User: My target is profilin, an actin-binding protein, from Biomphalaria.

Target sequence: MSWAAYVTNLEGGKGRCKYAGIWGKQGGVWAESPDKSQFPISAEDVAVATRAVVNQDQNVMGTGLTIAKNKFTCLRMEPEILICQGKGDNKDHSLVIAVSTQAVIIGFNPDPDVKTAQVREGVEGVKDYLKSVGY

Starting minibinder, 77 residues: SLLADRERERLRREARRVRDRLVRRIAREEGVSRAEALRRAIERFADLQYLIYVALQNGDFARARRLIAEFRRLVAQ

Here is the predicted structure of the unmutated complex.
């Protein structure tokens, strides 16, 4: 039993994340999807995404983000969550990044049948739970 | 509704009491600080603890009660 159970819940939940990750807010992976082939996110990518949310960096709303070698349009930034959609041919790709007290929760799904709201529901749920217990 | 909000909060307190019991046991048996014991408690039974949280968020109190009872049984072992 480990942090991997939260990742498994994101992979099997409504957002059916193809990649899910929980990383320390200060760096380091706590758990992530064993298959990263479609979303090869790096520690640097996580740091960039984390800083965007923590600092509420509105510039990403205009420039977008490059995460796991893919370009994303940032659709919505809220105090603890950033909701993104793939650019161009990847317009069906969903990416959600949420920051709790101590962790960064990331969910990605390339499936056109899965909407960003479904991915967000799962990622935000894990973020809210961890925050409720001090994480 | 007010009745649902009261039941949700009551069940949240029950689940928290079970987790706190687990934290105390881990701290005692594994010889670690309370902070580290909490980290281990959240890591252990993570799926069950998260499913309880989701059931309460959805107002599925019957399911939440069953899951809390299971969590209590596992912690008591």
């Amino acid at each position: 039993m480990s942090w991997a159970a939260y990742v498994t819940n994101l992979e099997g939940g409504k957002g059916r994340c193809k990649y899910a990750g929980i990383w320390g807010k200060q760096g380091g992976v706590w758990a992530e999807s064993p298959d990263k082939s479609q979303f090869p996110i790096s520690a640097e990518d996580v740091a960039v995404a984390t800083r965007a949310v923590v600092n509420q960096d509105q510039n990403v709303m205009g420039t977008g983000l490059t995460i796991a070698k893919n370009k994303f349009t940032c659709l919505r930034m809220e105090p603890e969550i950033l909701i993104c959609q793939g650019k161009g041919d990847n317009k069906d790709h969903s990416l959600v990044i949420a920051v709790s007290t101590q962790a960064v929760i990331i969910g990605f799904n390339p499936d056109p049948d899965v909407k960003t709201a479904q991915v967000r529901e799962g990622v935000e749920g894990v973020k809210d739970y961890l925050k409720s217990v001090g994480y | 509704s007010l009745l649902a909000d009261r039941e949700r909060e009551r069940l949240r307190r029950e689940a928290r009491r079970v987790r706190d019991r687990l934290v105390r046991r881990i701290a005692r048996e594994e010889g670690v600080s309370r902070a580290e014991a909490l980290r281990r408690a959240i890591e252990r039974f993570a799926d069950l603890q998260y499913l309880i949280y989701v059931a309460l968020q959805n107002g599925d109190f019957a399911r939440a009660r069953r899951l809390i009872a299971e969590f209590r049984r596992l912690v008591a072992q």

Where does it sit?

Advisor: Its second and third helices cover a site formed by the two ends of profilin's chain, including target Trp3, Tyr6, Tyr129, Val133 and Tyr135. All structures and outcomes here come from computation, not experiment.

User: Binder Arg19 grazes target Val133, and binder Ala46 rests on target Tyr6. Should I expect R19A+A46L to leave binding intact, or change it?

Advisor: Change it, much for the worse, the prediction says. No reliable pose emerges. Leucine may crowd Tyr6, but either mutation could be responsible.

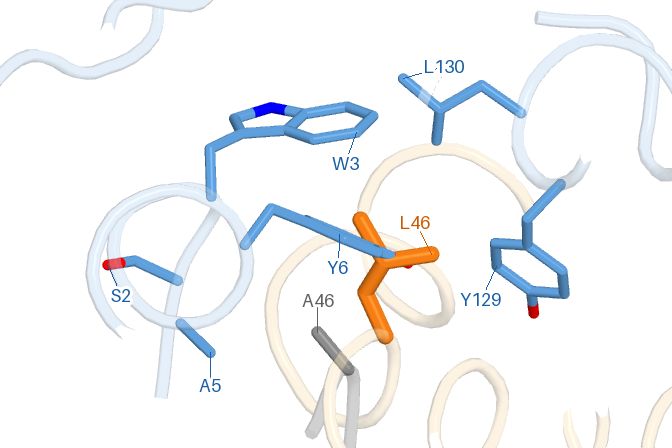
A46L overlaid on the earlier pose, with the old side chain gray, the new one orange, and target residues, including Tyr6, blue. Each close-up shows one of several predicted models, with close polar atoms joined by dashes; the text counts only contacts that most of the models share.

User: Binder Arg44, in a loop, has no steady target contact. Does R44Q retain, exceed or fall short of the starting design's binding?

Advisor: It is predicted to fall far short, with no dependable placement. The contacts don't explain why.

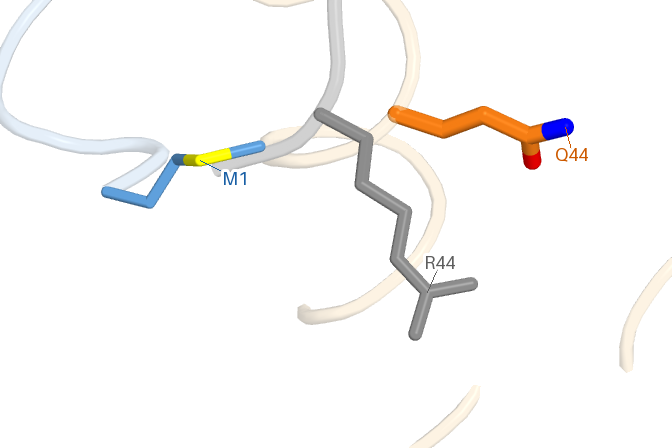
R44Q near target Met1.

User: Binder Ile42, in the second helix, touches target Trp3, Val133 and Tyr135 and makes a backbone hydrogen bond to Tyr6. Which binds more tightly, I42L or the start?

Advisor: The start, by prediction. The variant's pose is uncertain; perhaps leucine's different branching fits less well in this setting.

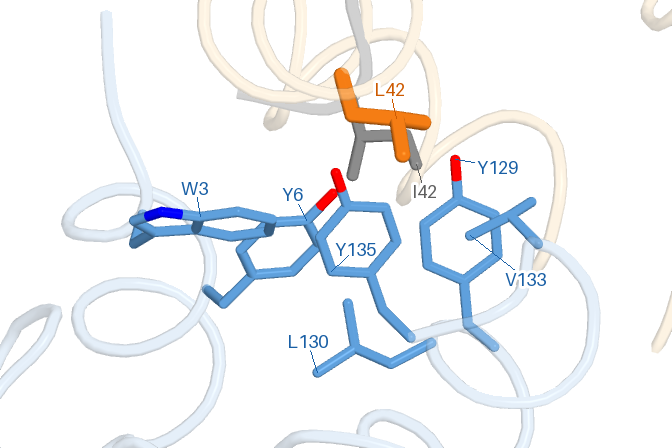
I42L among target Trp3, Tyr6, Val133 and Tyr135.

User: Binder Glu43 lies against target Ser2 and Trp3, hydrogen bonding to the latter. Does E43G improve binding, or is it a liability?

Advisor: It greatly improves predicted binding and becomes the current lead. Gly43 only brushes those residues. Binder Arg39 gains a backbone hydrogen bond to target Trp3, and binder Ile42 now packs against target Tyr6. Binder Tyr50 leaves Tyr6 and hydrogen bonds to target Val126's backbone. Removing the side chain may let the helix settle better.

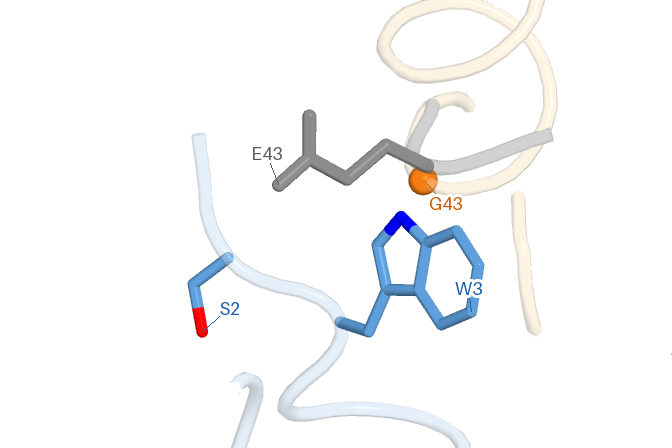
E43G beside target Ser2 and Trp3.

User: Binder Ala46, in the third helix, meets target Tyr6. Should A46V leave the current lead's binding intact?

Advisor: No, expect it to be far worse. Valine touches target Ala5 as well as Tyr6, but its branched bulk may prevent a close fit.

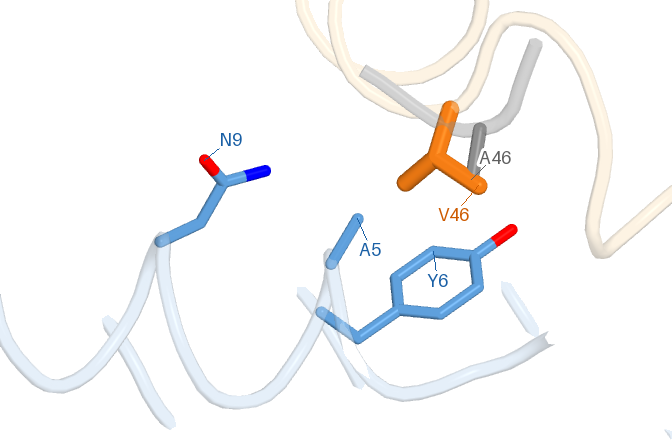
A46V with target Ala5, Tyr6 and Asn9.

User: Binder Ile42 contacts target Trp3, Tyr6, Val133 and Tyr135, while binder Asp47 hardly reaches target Ala5. Does I42L+D47M match, exceed or trail the current lead?

Advisor: It exceeds it in predicted binding, so both mutations join E43G in the current lead. Leu42 keeps the backbone hydrogen bond and all the packing except that against Tyr6. Met47 lies against target Ala5 and Asn9, and binder Tyr50 loses its hydrogen bond. Methionine's added packing may be what helps, but D47M is not seen alone.

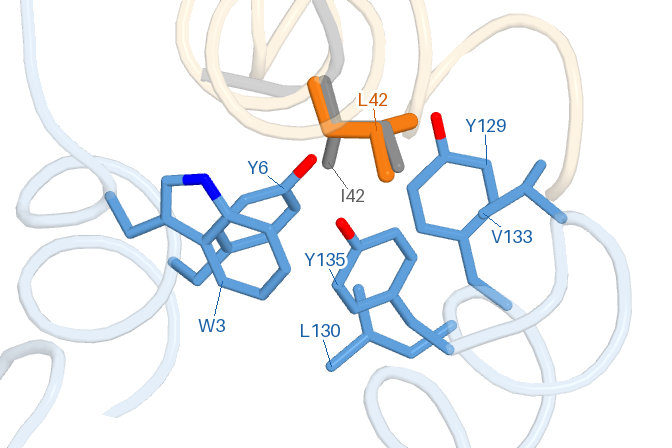
I42L with target Trp3, Tyr6, Val133 and Tyr135.

User: Binder Leu42 now nestles among target Trp3, Val133 and Tyr135. Which binds more tightly, L42E or the current lead?

Advisor: The lead, by a wide predicted margin. The variant finds no convincing pose, probably because burying a charge among hydrophobic side chains is costly.

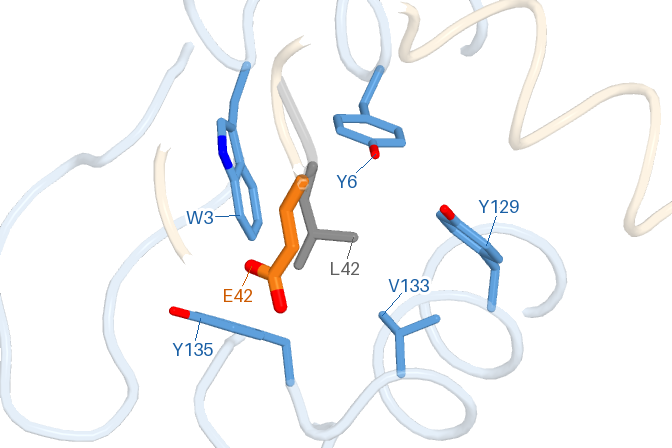
L42E overlaid on the earlier pose, near target Trp3, Val133 and Tyr135.

User: Binder Arg44 now touches target Met1, and binder Tyr53 covers target Asp128, Tyr129 and Ser132. Is R44P+Y53K an improvement or a liability?

Advisor: A large predicted liability, leaving the placement uncertain. Proline might distort the loop, and lysine lacks tyrosine's flat packing surface.

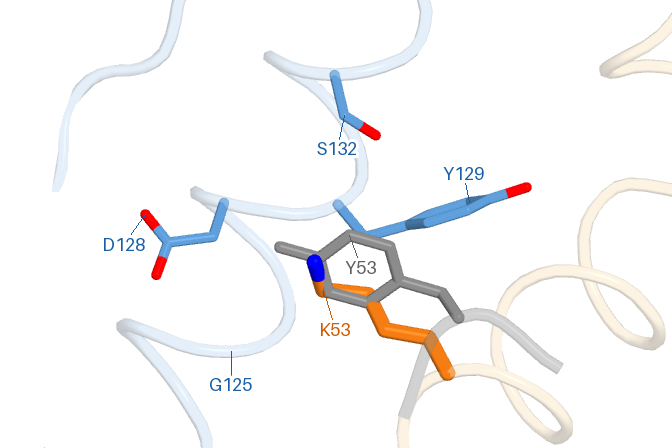
Y53K beside target Asp128, Tyr129 and Ser132.

User: Binder Tyr50 spans target Asn9, Gly125, Val126 and Tyr129. Should I expect Y50S to change binding?

Advisor: Yes, modelled binding is much worse, with no trustworthy pose. Serine is probably too small to fill the ring's space.

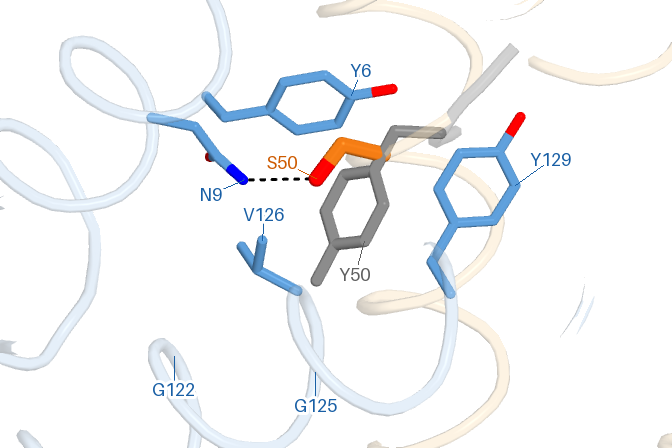
Y50S with target Asn9, Gly125, Val126 and Tyr129.

User: Binder Leu38 leans on target Tyr135, and binder Tyr53 on the target helix around Tyr129. Does L38S+Y53R retain the lead's binding?

Advisor: It falls far short in the prediction. No clear pose forms, possibly because packing suffers in two places at once.

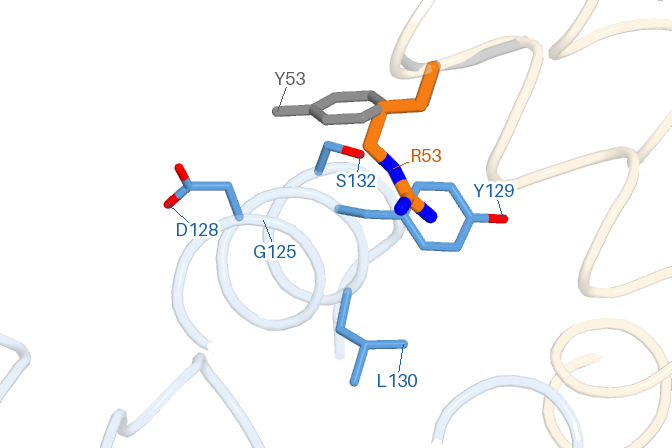
Y53R overlaid on the earlier pose, near target Asp128 and Tyr129.

User: Binder Gly43 skims target Met1, Ser2 and Trp3, while binder Tyr53 meets target Asp128, Tyr129 and Ser132. Which binds more tightly, G43E+Y53F or the current lead?

Advisor: The lead is predicted to, by far. Phe53 keeps tyrosine's partners, Glu43 touches target Ser2, and binder Gln57 gains a hydrogen bond to target Asp128. However, binder Arg19 loses target Val133, and binder Arg39 loses its backbone bond to target Trp3. Glutamate may undo the earlier gain, though the missing hydroxyl could also matter.

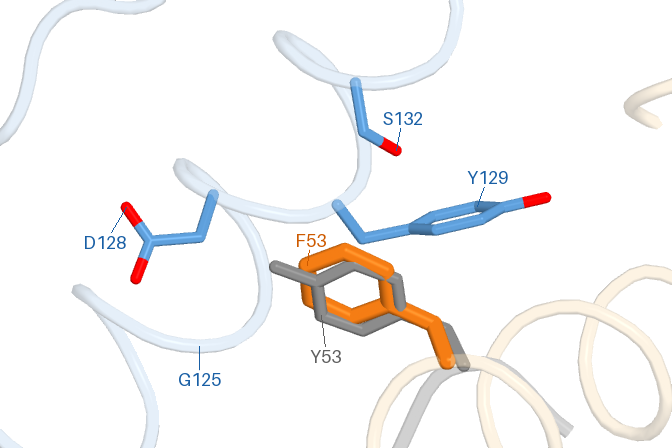
Y53F against target Asp128, Tyr129 and Ser132.

User: Binder Arg44 contacts target Met1, and binder Tyr50 reaches from target Asn9 to Tyr129. Does R44L+Y50W help or hurt?

Advisor: It hurts predicted binding badly. Leu44 merely grazes target Ser2. Trp50 keeps target Gly125, Val126 and Tyr129, but both it and binder Met47 lose Asn9. Binder Ala35 gains a backbone hydrogen bond to target Tyr135. The larger ring or the altered loop may shift the binder.

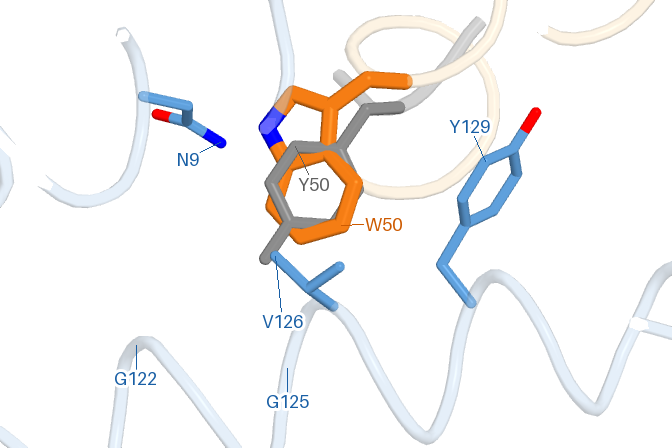
Y50W with target Asn9, Gly125, Val126 and Tyr129.

User: Binder Leu42 fills the pocket by target Trp3, and binder Ala46 faces target Tyr6. Should L42V+A46N leave binding intact?

Advisor: No, expect a large loss. The pose is unresolved; valine may underfill the pocket, and asparagine may be too large or polar for alanine's spot.

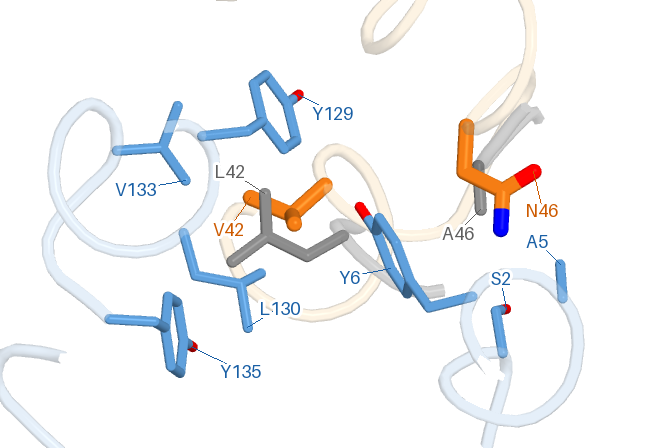
L42V+A46N near target Tyr6, Val133 and Tyr135.

User: Does L42H, replacing the binder leucine against target Trp3, Val133 and Tyr135, retain, exceed or fall short of the lead's binding?

Advisor: Computed binding falls far short, without a credible pose. Histidine's polar ring probably suits this hydrophobic pocket poorly.

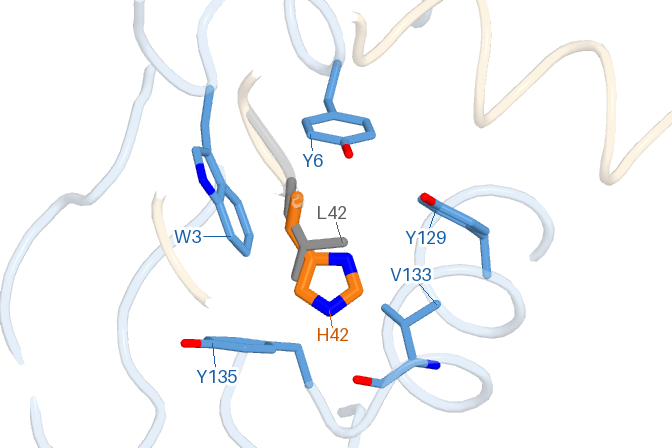
L42H overlaid on the earlier pose, among target Trp3, Val133 and Tyr135.

User: Y53R alone replaces the binder ring lying on target Asp128, Tyr129 and Ser132. Which binds more tightly, variant or lead?

Advisor: The lead, with a large predicted advantage. Arg53 still touches Asp128 and Tyr129 but loses Ser132, while binder Arg39 adds a backbone hydrogen bond to target Tyr135. A positive charge near Asp128 apparently cannot replace the ring's packing.

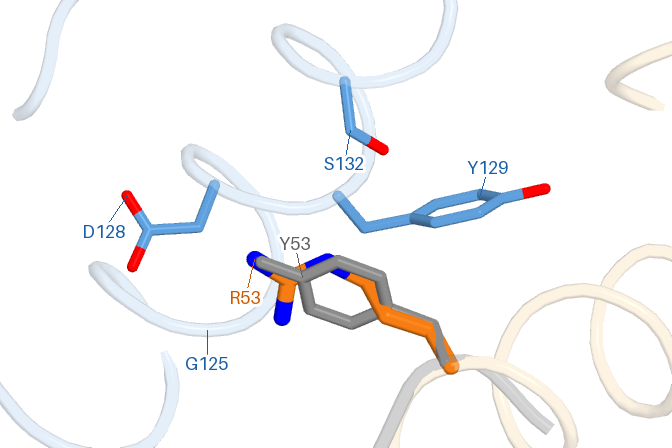
Y53R beside target Asp128, Tyr129 and Ser132.

User: With binder Leu42 in the target's Trp3 pocket and binder Ala46 on target Tyr6, is L42E+A46G an improvement or a liability?

Advisor: A severe predicted liability, with no reliable placement. L42E alone does the same, so glycine's own effect is unclear.

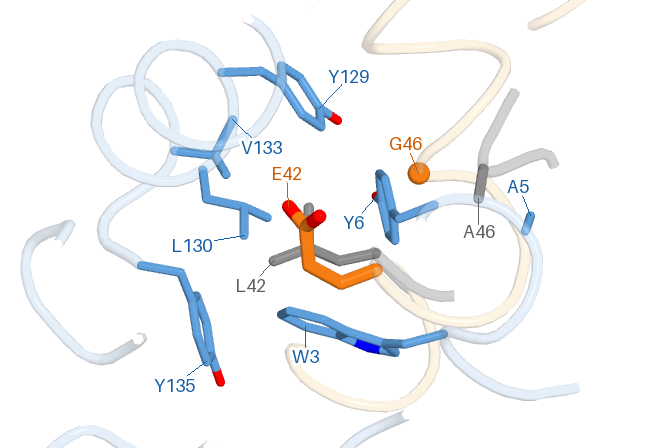
L42E+A46G overlaid on the earlier pose, near target Trp3, Tyr6 and Val133.

User: Binder Arg19, in the first helix, and binder Leu42 both touch target Val133. Should I expect R19Q+L42H to change binding?

Advisor: Yes, predicted binding drops sharply, and the pose is uncertain. Histidine in the pocket could account for that by itself.

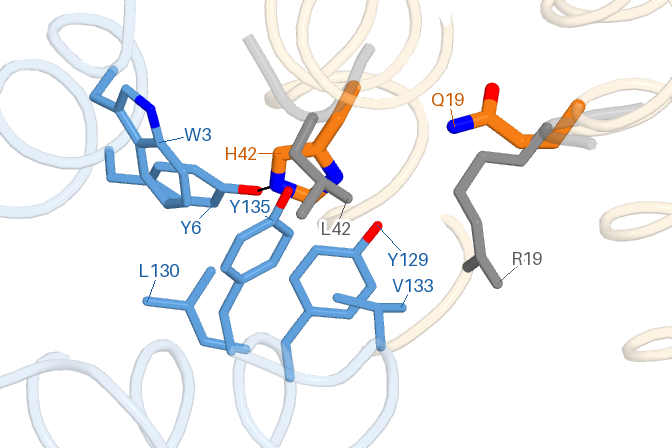
R19Q+L42H with target Trp3, Tyr129, Val133 and Tyr135.

User: Binder Ala35 just reaches target Tyr135, and binder Arg44 rests on target Met1. Does A35R+R44K retain, exceed or fall short of the lead's binding?

Advisor: It retains about the same predicted binding, and the current lead stays. Arg35 packs against Tyr135 and makes a backbone hydrogen bond to it, Lys44 keeps Met1, and binder Arg39 reaches target Trp30. Lysine plausibly stands in for arginine, while the added contacts bring no evident net gain.

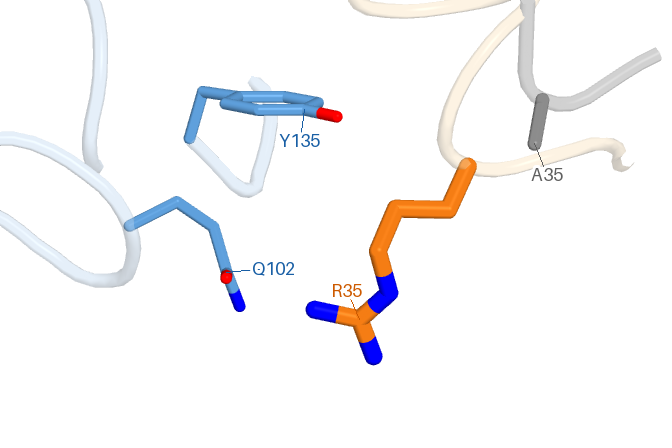
A35R near target Gln102 and Tyr135.

User: Binder Arg19 touches target Val133, and binder Tyr50 meets target Asn9, Gly125, Val126 and Tyr129. Which binds more tightly, R19Q+Y50I or the current lead?

Advisor: The predictions strongly favor the lead. Ile50 touches target Tyr6, Asn9 and Tyr129 but loses Gly125 and Val126, and binder Met47 loses target Ala5. Target Tyr129 gains hydrogen bonds from binder Gln19 and Gln49 and packing from binder Leu42, while binder Arg16 bonds to target Ser132's backbone. These additions may not make up for the lost ring, though neither mutation is isolated.

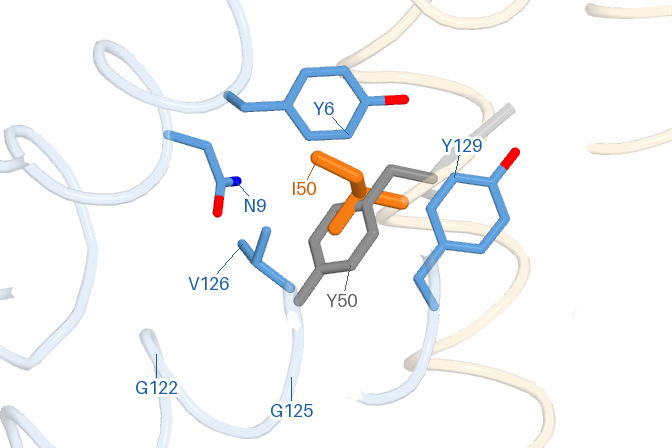
Y50I with target Tyr6, Asn9, Gly125, Val126 and Tyr129.

User: Which design is best overall?

Advisor: E43G+I42L+D47M, which has a confidently modelled interface and far better predicted binding than the start.

Final sequence: SLLADRERERLRREARRVRDRLVRRIAREEGVSRAEALRRALGRFAMLQYLIYVALQNGDFARARRLIAEFRRLVAQ

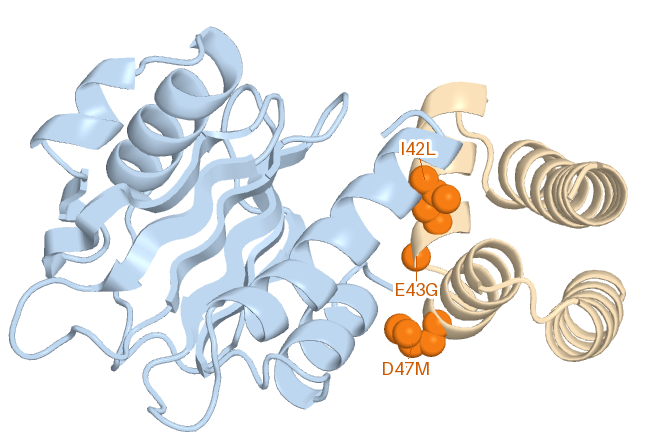
The final complex, with the target pale blue, the binder pale orange, and side chains differing from the start as orange spheres.

User: What does this target want from a binder?

Advisor: The predictions favor close hydrophobic and aromatic packing. Binder position 42 needs an aliphatic side chain against target Trp3, Val133 and Tyr135, rather than glutamate or histidine. Context matters: leucine trails isoleucine in the starting design, yet belongs to the best one. Binder Leu38 and Arg39 flank this pocket, while binder Tyr50 and Tyr53 cover the target helix around Tyr129. Every variant replacing either tyrosine fares much worse, though most carry another mutation.

They also favor small binder residues facing the target's N-terminal stretch: glycine at 43 and alanine at 46. Methionine at 47 accompanies these in the best design, reaching target Ala5 and Asn9, and loop position 44 seems to prefer a long, positive side chain. Avoid bulk at 46, polarity at 42 and the loss of either tyrosine, and don't assume that extra hydrogen bonds mean tighter predicted binding.